# Fitting an antibody to the surface of ThiS

The site on the thiamine biosynthesis protein ThiS from Natranaerobiales posed a mixed chemical problem. Isoleucine, leucine and tyrosine side chains lay among acids, amides and exposed loop backbone. A binder had to cover the nonpolar parts while replacing the hydrogen bonds that nearby polar groups would otherwise make with water.

Target sequence: MKLKINGEIKEVHQSITVNKLLEDLQVKPEGKIIVINQEILQKDNWEEYQLCENDEIEIITMVGGG

Starting antibody Fv: VH: QVQLVESGPEMRKPGESLKISCKTSGYNASLSTLAWVRQLPGKGLQWMGIITLLLGETRYHPSVQGHVTMSTDSSLTTAYLQWSSLKASDTGIYYCARIDFTPSPRGIMDSWGQGTLVTVSS VL: DIQLTQSPDSLAVSLGERATINCKSSQSLLSSDLQKNFLAWYQHKSGQPPKLLFFWASTRASGVSDRFSGSGSGTDFTLTIDNLQAEDVALYYCQHYYRTSRNFGQGTKLEIK

Modelled complex:
């Protein structure tokens, strides 16, 4: 299926979760904000959230080391 | 978990400005995405748009685009809904709701504020 | 944009009887990826905020009585209230949450006959 990730179209496996997507992209989860279709997805929901065709994902890194 | 408290009822005349608020509280309140939903007299519920508190990003329903403005406070825990020039047809009840993924992985409105009555009359 | 049309606009049902409310979508709400329908039901009583009843068309939200049921798929959906009680007097709304939009149906007013 196709997703738009940080403005770029990418082909991914069907029914992929947000957690699995981050693993496949080699994105470390620390300090990340995930926005799906202009809505913030909190970290507690990343494992269960299944992505759909043409979902728009923004992966934002919060600077500052918090 | 997250609690939503809206500002009190407002009375205004047409052409006046108004700013109403929805205060979030609880763990990670600033990570909330909030929706505004209104009920006009004799009408059903209408979603008006959303705002991400942390990012200040907005999406408006076309019927209110250009008529209302959504914003946040400096602490990123309060959402505002604002009119620069009210119309009598803006009279209604305005709810804020949290987009919640816990009961559903697609973000439904399960947590609601108590509503703000806005009355606009001559 | 996906439009939801409810029927009837108002309904009067005797206590203990069954109330049936229909919702029709202008487009299918069935996701091929999830095999789920992006349809929710809400109850809205005077003086209270709306209350979620169902999501995914037929999944009961927490704290919702077993007398309520949601069914349907694609474009046609039904909310059913068995053994109608006085506290069930309310406005009822379907809502879709397909992609970035959250439109409600026009609502159905339920009254005791």
């Amino acid at each position: 299926m196709k997703l738009k990730i940080n403005g770029e179209i990418k082909e991914v496996h069907q029914s992929i979760t947000v957690n699995k997507l981050l693993e496949d992209l080699q994105v470390k989860p620390e300090g990340k904000i995930i926005v799906i279709n202009q809505e913030i997805l909190q970290k507690d929901n990343w494992e269960e959230y299944q992505l759909c065709e043409n979902d728009e994902i923004e992966i934002i890194t919060m600077v500052g080391g918090g | 978990q997250v609690q939503l408290v809206e500002s009190g009822p407002e009375m205004r005349k047409p052409g006046e400005s108004l700013k109403i608020s929805c205060k979030t509280s609880g763990y990670n309140a600033s990570l909330s995405t909030l929706a505004w939903v209104r009920q006009l007299p004799g009408k059903g519920l209408q979603w008006m748009g959303i705002i991400t508190l942390l990012l200040g990003e907005t999406r408006y329903h076309p019927s209110v685009q250009g008529h209302v403005t959504m914003s946040t406070d400096s602490s990123l825990t309060t959402a505002y809904l604002q009119w620069s020039s009210l119309k009598a047809s803006d009279t209604g009840i305005y709810y804020c709701a949290r987009i919640d993924f816990t009961p559903s992985p697609r973000g439904i409105m399960d947590s609601w504020g108590q509503g703000t009555l806005v009355t606009v009359s001559s | 944009d996906i439009q939801l049309t409810q029927s009837p606009d108002s309904l009067a049902v005797s206590l203990g009887e069954r109330a049936t409310i229909n919702c029709k979508s202008s487009q299918s709400l069935l996701s091929s990826d999830l095999q789920k329908n992006f349809l929710a039901w809400y109850q809205h009583k005077s003086g209270q905020p709306p209350k979620l009843l169902f999501f995914w068309a037929s999944t009961r939200a927490s704290g919702v009585s077993d007398r309520f049921s949601g069914s349907g798929s694609g474009t046609d959906f039904t909310l059913t209230i068995d053994n109608l009680q006085a506290e069930d007097v309310a406005l009822y709304y379907c809502q879709h949450y397909y992609r970035t939009s959250r439109n409600f149906g026009q609502g159905t007013k339920l009254e005791i006959k």

All complexes were modelled, and all outcomes were predicted from those models rather than measured. Antibody residues carry H: or L: for the heavy or light chain, target residues have no prefix, and numbering is sequential along each chain. Each candidate was built from, and compared with, the best design so far.

## 1. H:Leu55Trp + H:Arg59Gln

H:Leu55Trp + H:Arg59Gln was predicted to diminish binding sharply. In CDR-H2, H:Leu55 had rested against Ile40 and Ile60, while H:Arg59 hydrogen-bonded to Gln38 and the Asn37 backbone and formed a salt bridge with Glu39. The candidate could not be placed reliably. Either the indole's bulk or the lost charge could have been responsible.

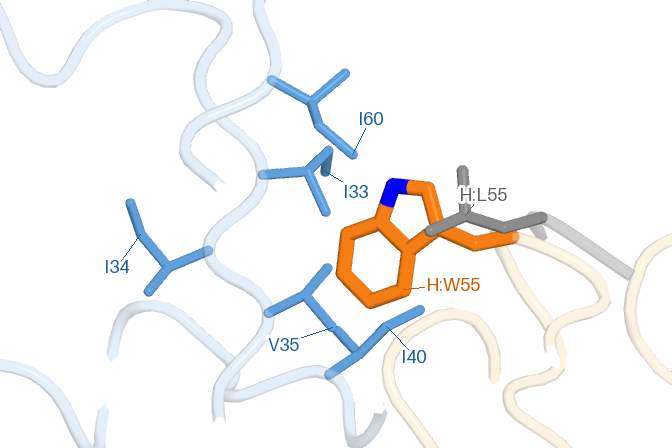
H:Leu55Trp laid onto the earlier pose near Ile40 and Ile60, with the old side chain gray, the new one orange and target residues blue. Throughout, dashed lines are the polar contacts of just the one model drawn; the text follows the consensus of the predictions, so the two can differ.

## 2. H:Thr52Tyr

H:Thr52Tyr was computed to be strongly unfavorable. The small CDR-H2 threonine had sat against Ile40, and with tyrosine no convincing complex emerged. There was probably too little room for an aromatic ring.

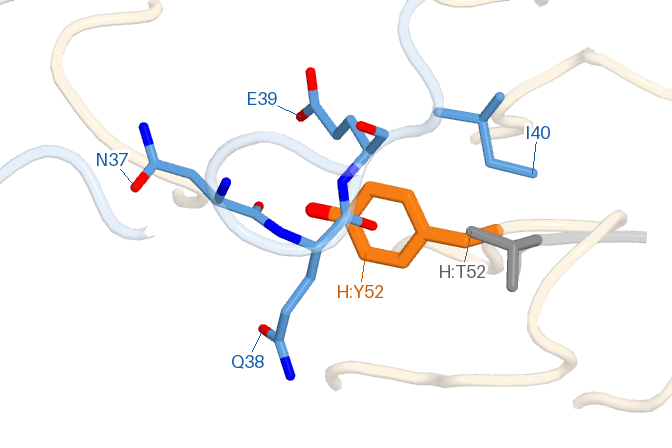
H:Thr52Tyr overlaid on the earlier pose, with Gln38, Glu39 and Ile40.

## 3. H:Phe101Leu

H:Phe101Leu was predicted to boost binding and was carried forward. The CDR-H3 phenylalanine had contacted Leu41, Asn45 and Tyr49; leucine kept Leu41 and Tyr49 and exchanged Asn45 for Glu39. Elsewhere, H:Pro103 settled against Asn45 and Glu48, and H:Asn28 gained a hydrogen bond to Gln42, although H:Arg106 lost its salt bridge with Asp55. The smaller side chain may have let the loop seat more closely.

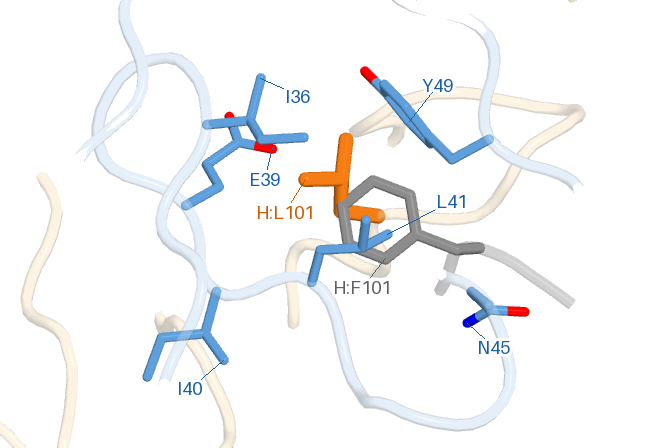
H:Phe101Leu among Glu39, Leu41, Asn45 and Tyr49.

## 4. H:Thr33Tyr

With H:Thr33Tyr, binding was predicted to diminish greatly. This CDR-H1 threonine had lain against Glu39 and hydrogen-bonded to the Ile40 backbone. The candidate had no dependable binding mode, plausibly because tyrosine holds its hydroxyl much farther out and would crowd the target loop.

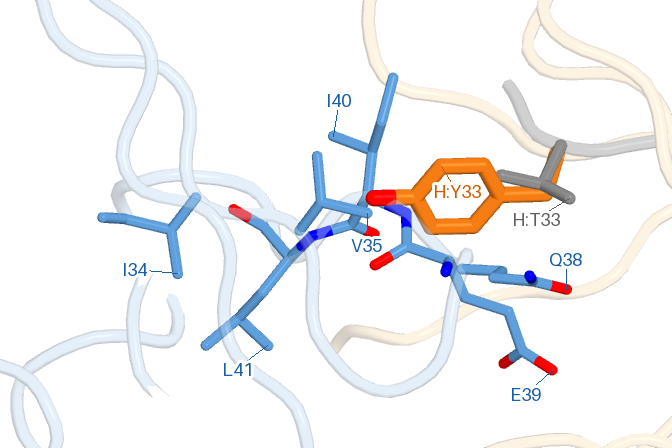
H:Thr33Tyr superimposed on the earlier pose beside Glu39 and Ile40.

## 5. H:Thr33Ile + L:Asp33Asn

The pair H:Thr33Ile + L:Asp33Asn was computed to be highly unfavorable, and its placement was uncertain. Isoleucine kept threonine's branching but lacked a hydroxyl to offer the Ile40 backbone. Asparagine neutralized a CDR-L1 residue that had touched Cys52 and hydrogen-bonded to the Glu53 backbone. The two effects could not be separated.

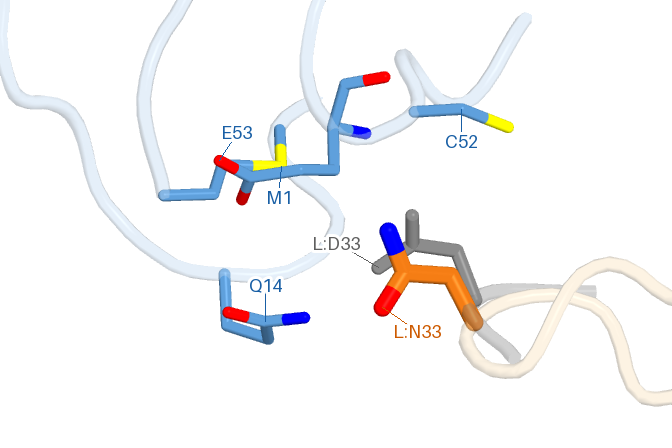
L:Asp33Asn laid onto the earlier pose near Cys52 and Glu53.

## 6. L:Leu34Ala

L:Leu34Ala was predicted to diminish binding severely. The CDR-L1 leucine had covered Cys52, and trimming it to a methyl group left no trustworthy pose. This suggested that its nonpolar reach helped seat the light chain.

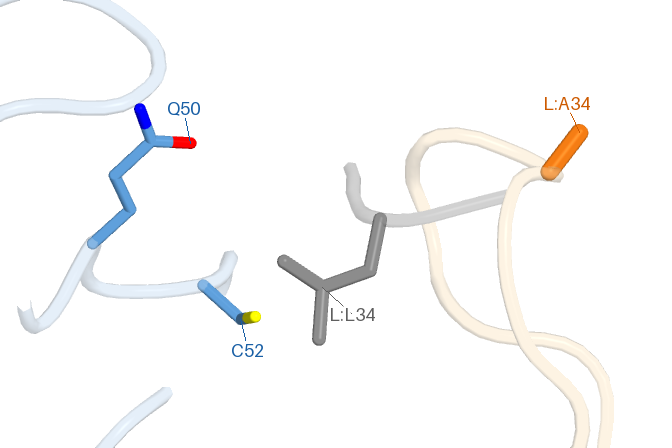
L:Leu34Ala on the earlier pose, with Gln50 and Cys52.

## 7. H:Pro103Ser + L:Thr100Tyr

Combining H:Pro103Ser + L:Thr100Tyr was computed to be very unfavorable. The proline had fitted against Asn45, Glu48 and Tyr49, and the CDR-L3 threonine against Asn37. No clear complex was obtained. Serine may have loosened CDR-H3, or tyrosine may have been too large beside Asn37.

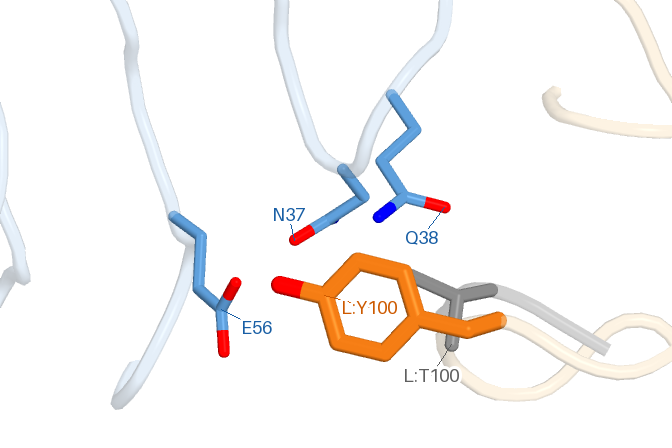
L:Thr100Tyr overlaid on the earlier pose near Asn37, Gln38 and Glu56.

## 8. H:Ile50Leu + H:Gly107His

H:Ile50Leu + H:Gly107His was predicted to diminish binding greatly. H:Ile50 had contacted Gln38, whereas H:Gly107 only grazed Glu39. With no reliable pose, the cause stayed open: leucine altered the branching at one contact, and histidine added bulk where glycine may have provided clearance or backbone freedom.

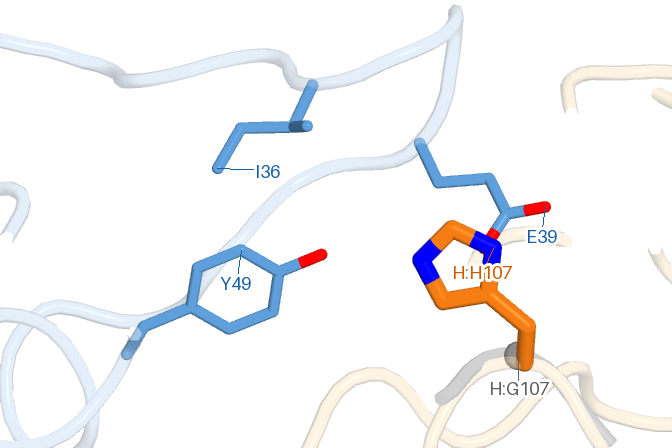
H:Gly107His set onto the earlier pose, with Ile36, Glu39 and Tyr49.

## 9. L:Leu34Val + L:Arg99Tyr

The candidate L:Leu34Val + L:Arg99Tyr was computed to be strongly unfavorable, with an unresolved binding mode. Valine, like alanine earlier, may have fallen short of Cys52. L:Arg99 had only brushed Asn37, Glu39, Glu53 and Asn54, but removing its charge near those acids could also have mattered.

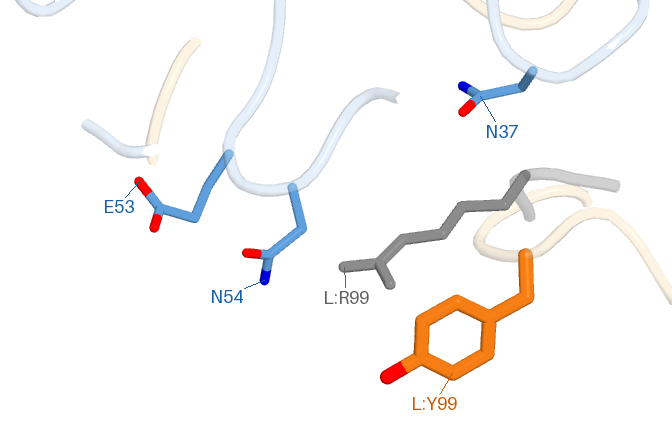
L:Arg99Tyr beside Asn37, Glu53 and Asn54.

## 10. H:Asp100Glu + H:Leu101Asn

H:Asp100Glu + H:Leu101Asn was computed to be favorable, and both mutations were kept. Leucine's packing against Glu39, Leu41 and Tyr49 gave way to hydrogen bonds from asparagine to the backbone of Glu39 and Ile40. A compact amide suits exposed peptide groups, which may explain the gain. Neither acid at H:100 made a lasting target contact, but an indirect contribution could not be excluded.

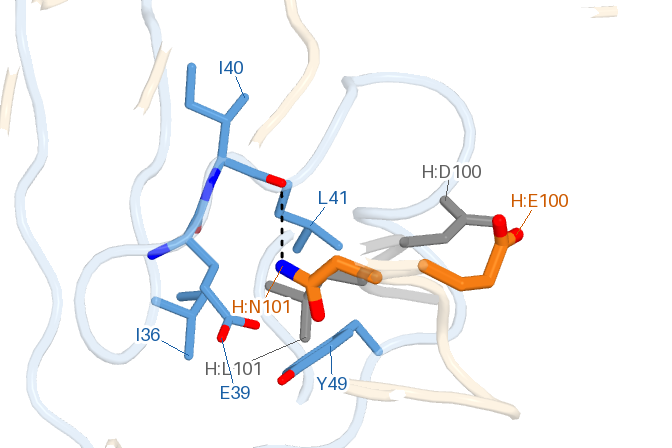
H:Asp100Glu + H:Leu101Asn with Glu39, Ile40, Leu41 and Tyr49.

## 11. H:Leu55Val + H:Thr102Trp

Together, H:Leu55Val + H:Thr102Trp were predicted to diminish binding sharply. H:Leu55 had reached Ile60, and H:Thr102 had rested on Asn45. The candidate found no credible placement. Valine might have been too short for its contact, or tryptophan too bulky for its own.

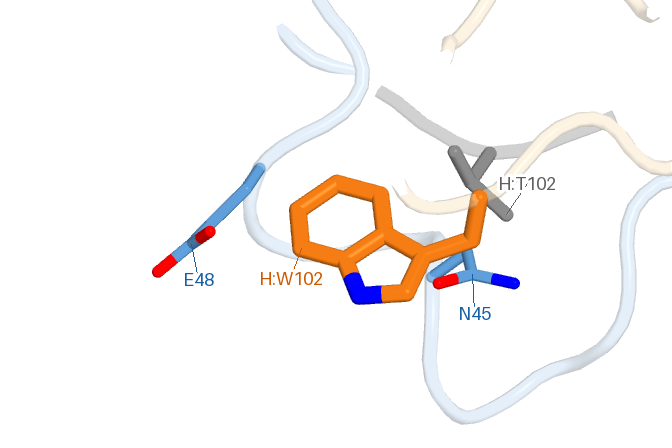
H:Thr102Trp laid onto the earlier pose near Asn45 and Glu48.

## 12. H:Pro103Ala + H:Arg106Gly

H:Pro103Ala + H:Arg106Gly was computed to be highly unfavorable and yielded no dependable complex. The mutations removed the proline ring that had met Asn45, Glu48 and Tyr49, and the arginine that had lain against Tyr49 and hydrogen-bonded to the Gln50 backbone. Both probably also made CDR-H3 more flexible.

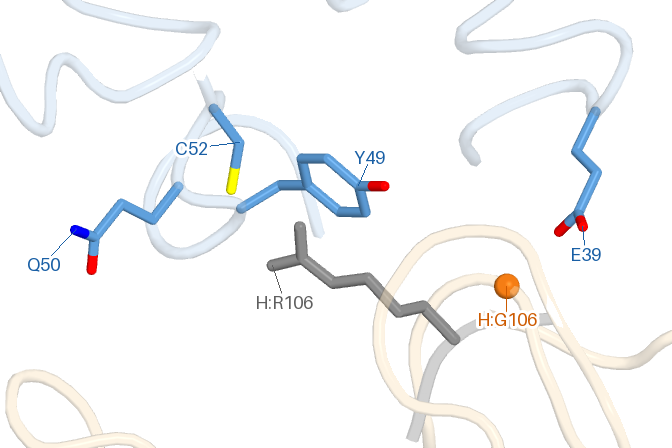
H:Arg106Gly with Glu39, Tyr49 and Gln50.

## 13. H:Glu57Arg + L:Arg99Lys

H:Glu57Arg + L:Arg99Lys was predicted to boost binding and became the best design so far. H:Glu57 had sat close to the like charge of Glu58, and arginine turned that encounter into a salt bridge. In the preceding best design, L:Arg99 had engaged Asn54 and paired with Glu56; lysine instead hydrogen-bonded to the Glu53 backbone and paired with Asp55. Relief of repulsion was a plausible explanation, though either mutation could have contributed.

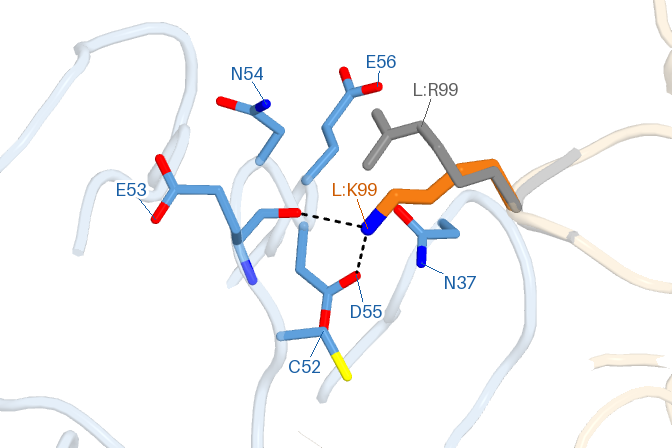
L:Arg99Lys among Glu53, Asn54, Asp55 and Glu56.

## 14. H:Leu55His + H:Arg57Glu

H:Leu55His + H:Arg57Glu was computed to be very unfavorable, leaving the pose in doubt. A polar ring replaced the leucine that had covered Ile40 and Ile60, while an acid replaced the salt-bridge partner of Glu58. Both seemed poor chemical matches, but their shares were unknown.

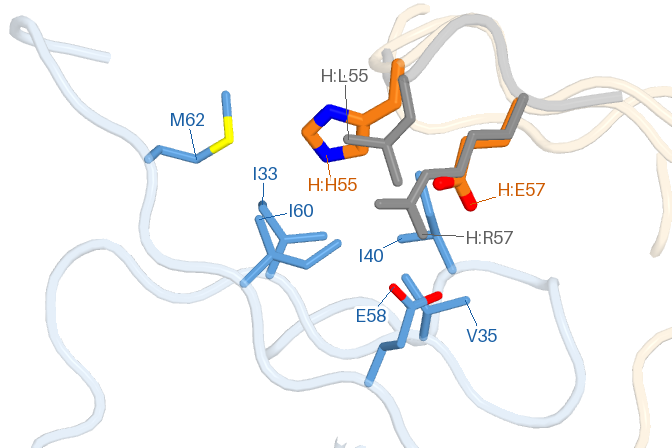
H:Leu55His + H:Arg57Glu overlaid on the earlier pose, with Ile40, Glu58 and Ile60.

## 15. H:Thr102Tyr

H:Thr102Tyr was predicted to diminish binding greatly. Tyrosine kept the contact with Asn45, but H:Pro103 lost Asn45 and Glu48, and H:Leu31 lost Gln42. New contacts from H:Leu54 to Met62, and from H:Asn101 to Leu41 and Asn45, apparently did not compensate. The ring may have displaced the neighbouring proline, consistent with the earlier result involving tryptophan.

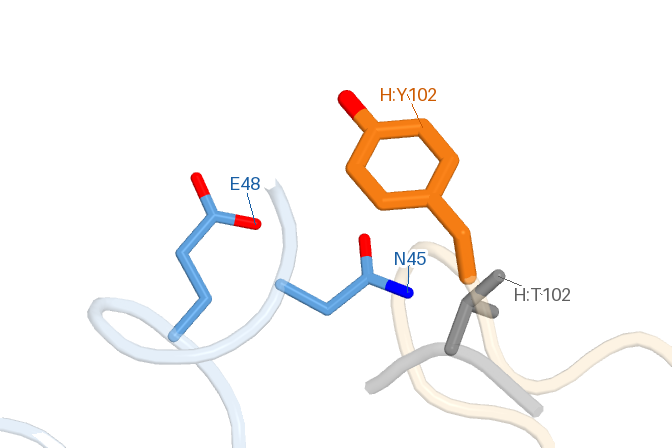
H:Thr102Tyr beside Asn45 and Glu48.

## 16. H:Arg106Ile

The single mutation H:Arg106Ile was computed to be strongly unfavorable. Isoleucine lay against Glu39, Leu41 and Tyr49 but gave up arginine's hydrogen bonds to Tyr49 and the Gln50 backbone. The antibody shifted, gaining contacts with Glu39, Asp44 and Met62 while H:Leu31, H:Leu54 and H:Leu55 parted from Gln42, Ile33 and Ile40, respectively. Arginine's polar tip had probably helped fix the orientation.

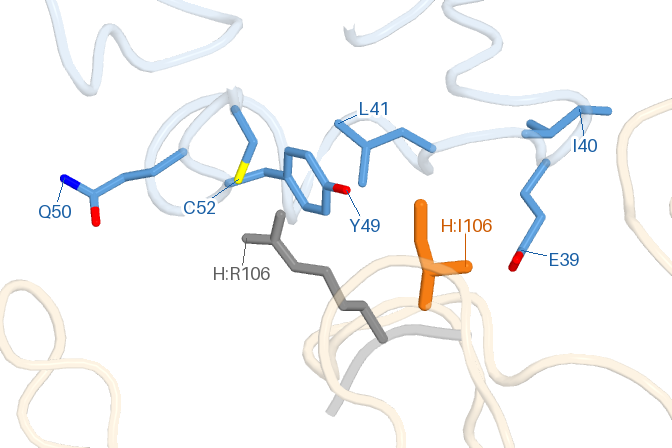
H:Arg106Ile among Glu39, Leu41, Tyr49 and Gln50.

## 17. H:Arg57Gly

With H:Arg57Gly, binding was predicted to diminish steeply. The salt bridge to Glu58 disappeared, as did the one between H:Arg59 and Glu39, although H:Ile50 gained contact with Gln38. Arginine therefore seemed to offer more than the mere absence of an acid, though glycine's flexibility may have added to the loss.

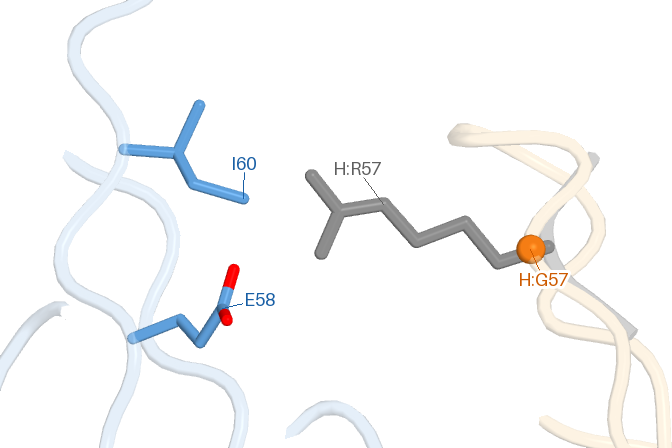
H:Arg57Gly near Glu58 and Ile60.

## 18. H:Ile99Thr + L:Asp33Glu

H:Ile99Thr + L:Asp33Glu was computed to be highly unfavorable. Threonine turned a glancing contact with Glu39 into a hydrogen bond. However, L:Asp33 had touched Cys52 and hydrogen-bonded with Gln50 and Glu53, whereas glutamate only skimmed Ser15 and Gln50. H:Leu55 also lost Ile40, and H:Pro103 lost Tyr49. The longer acid may have fitted poorly, but it was not tested alone.

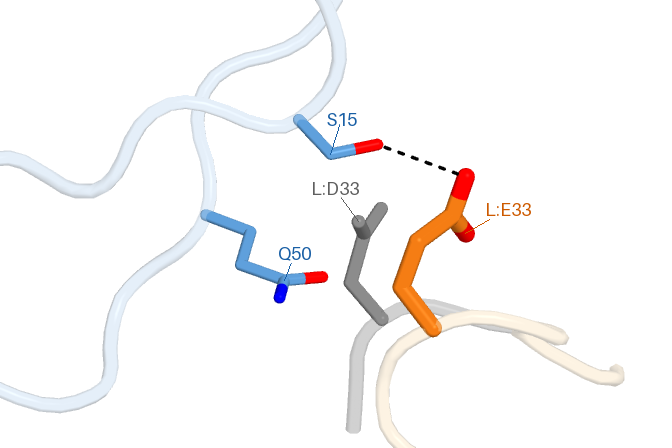
L:Asp33Glu near Ser15 and Gln50, with the old binder laid onto the new pose.

## The resulting design and what the target favored

Candidate 13 was the best overall, differing from the start by H:Glu57Arg + H:Asp100Glu + H:Phe101Asn + L:Arg99Lys. Together these were predicted to boost binding greatly, with moderate confidence in the modelled interface.

Final sequence: VH: QVQLVESGPEMRKPGESLKISCKTSGYNASLSTLAWVRQLPGKGLQWMGIITLLLGRTRYHPSVQGHVTMSTDSSLTTAYLQWSSLKASDTGIYYCARIENTPSPRGIMDSWGQGTLVTVSS VL: DIQLTQSPDSLAVSLGERATINCKSSQSLLSSDLQKNFLAWYQHKSGQPPKLLFFWASTRASGVSDRFSGSGSGTDFTLTIDNLQAEDVALYYCQHYYKTSRNFGQGTKLEIK

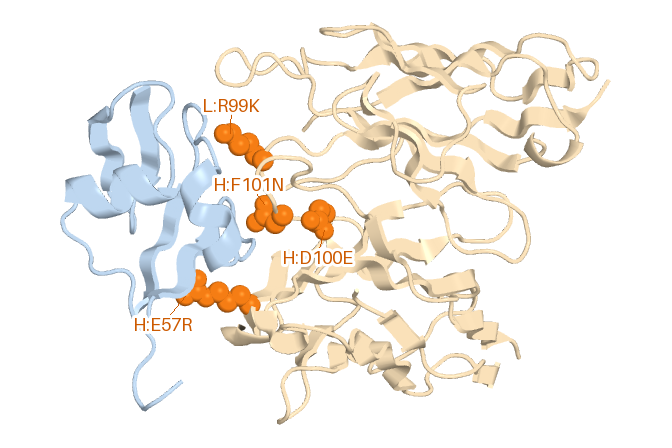
The whole final complex, with the target pale blue, the binder pale orange and side chains that differ from the start as orange spheres.

The predictions favored positive charges facing the target's acids: H:Arg57 at Glu58, H:Arg59 and L:Arg102 at Glu39, and L:Lys99 at Asp55. They also favored hydrogen-bond partners for exposed backbone, with a compact H:Asn101 at Ile40, a long H:Arg106 at Gln50 and a short L:Asp33 at Glu53. Nonpolar cover came from H:Leu54 and H:Leu55 over Ile33, Ile40 and Ile60, from H:Pro103 beside Asn45, Glu48 and Tyr49, and from L:Leu34 on Cys52. Among these, single mutations supported H:Arg57, H:Arg106 and L:Leu34, while the rest depended on paired mutations or modelled contacts.

The predictions argued against aromatic rings in place of the small threonines at H:33, H:52 and H:102, against shortening L:Leu34, and against leaving Glu58 without a positive partner. Overall, they favored matched charges and well-placed hydrogen bonds over added bulk.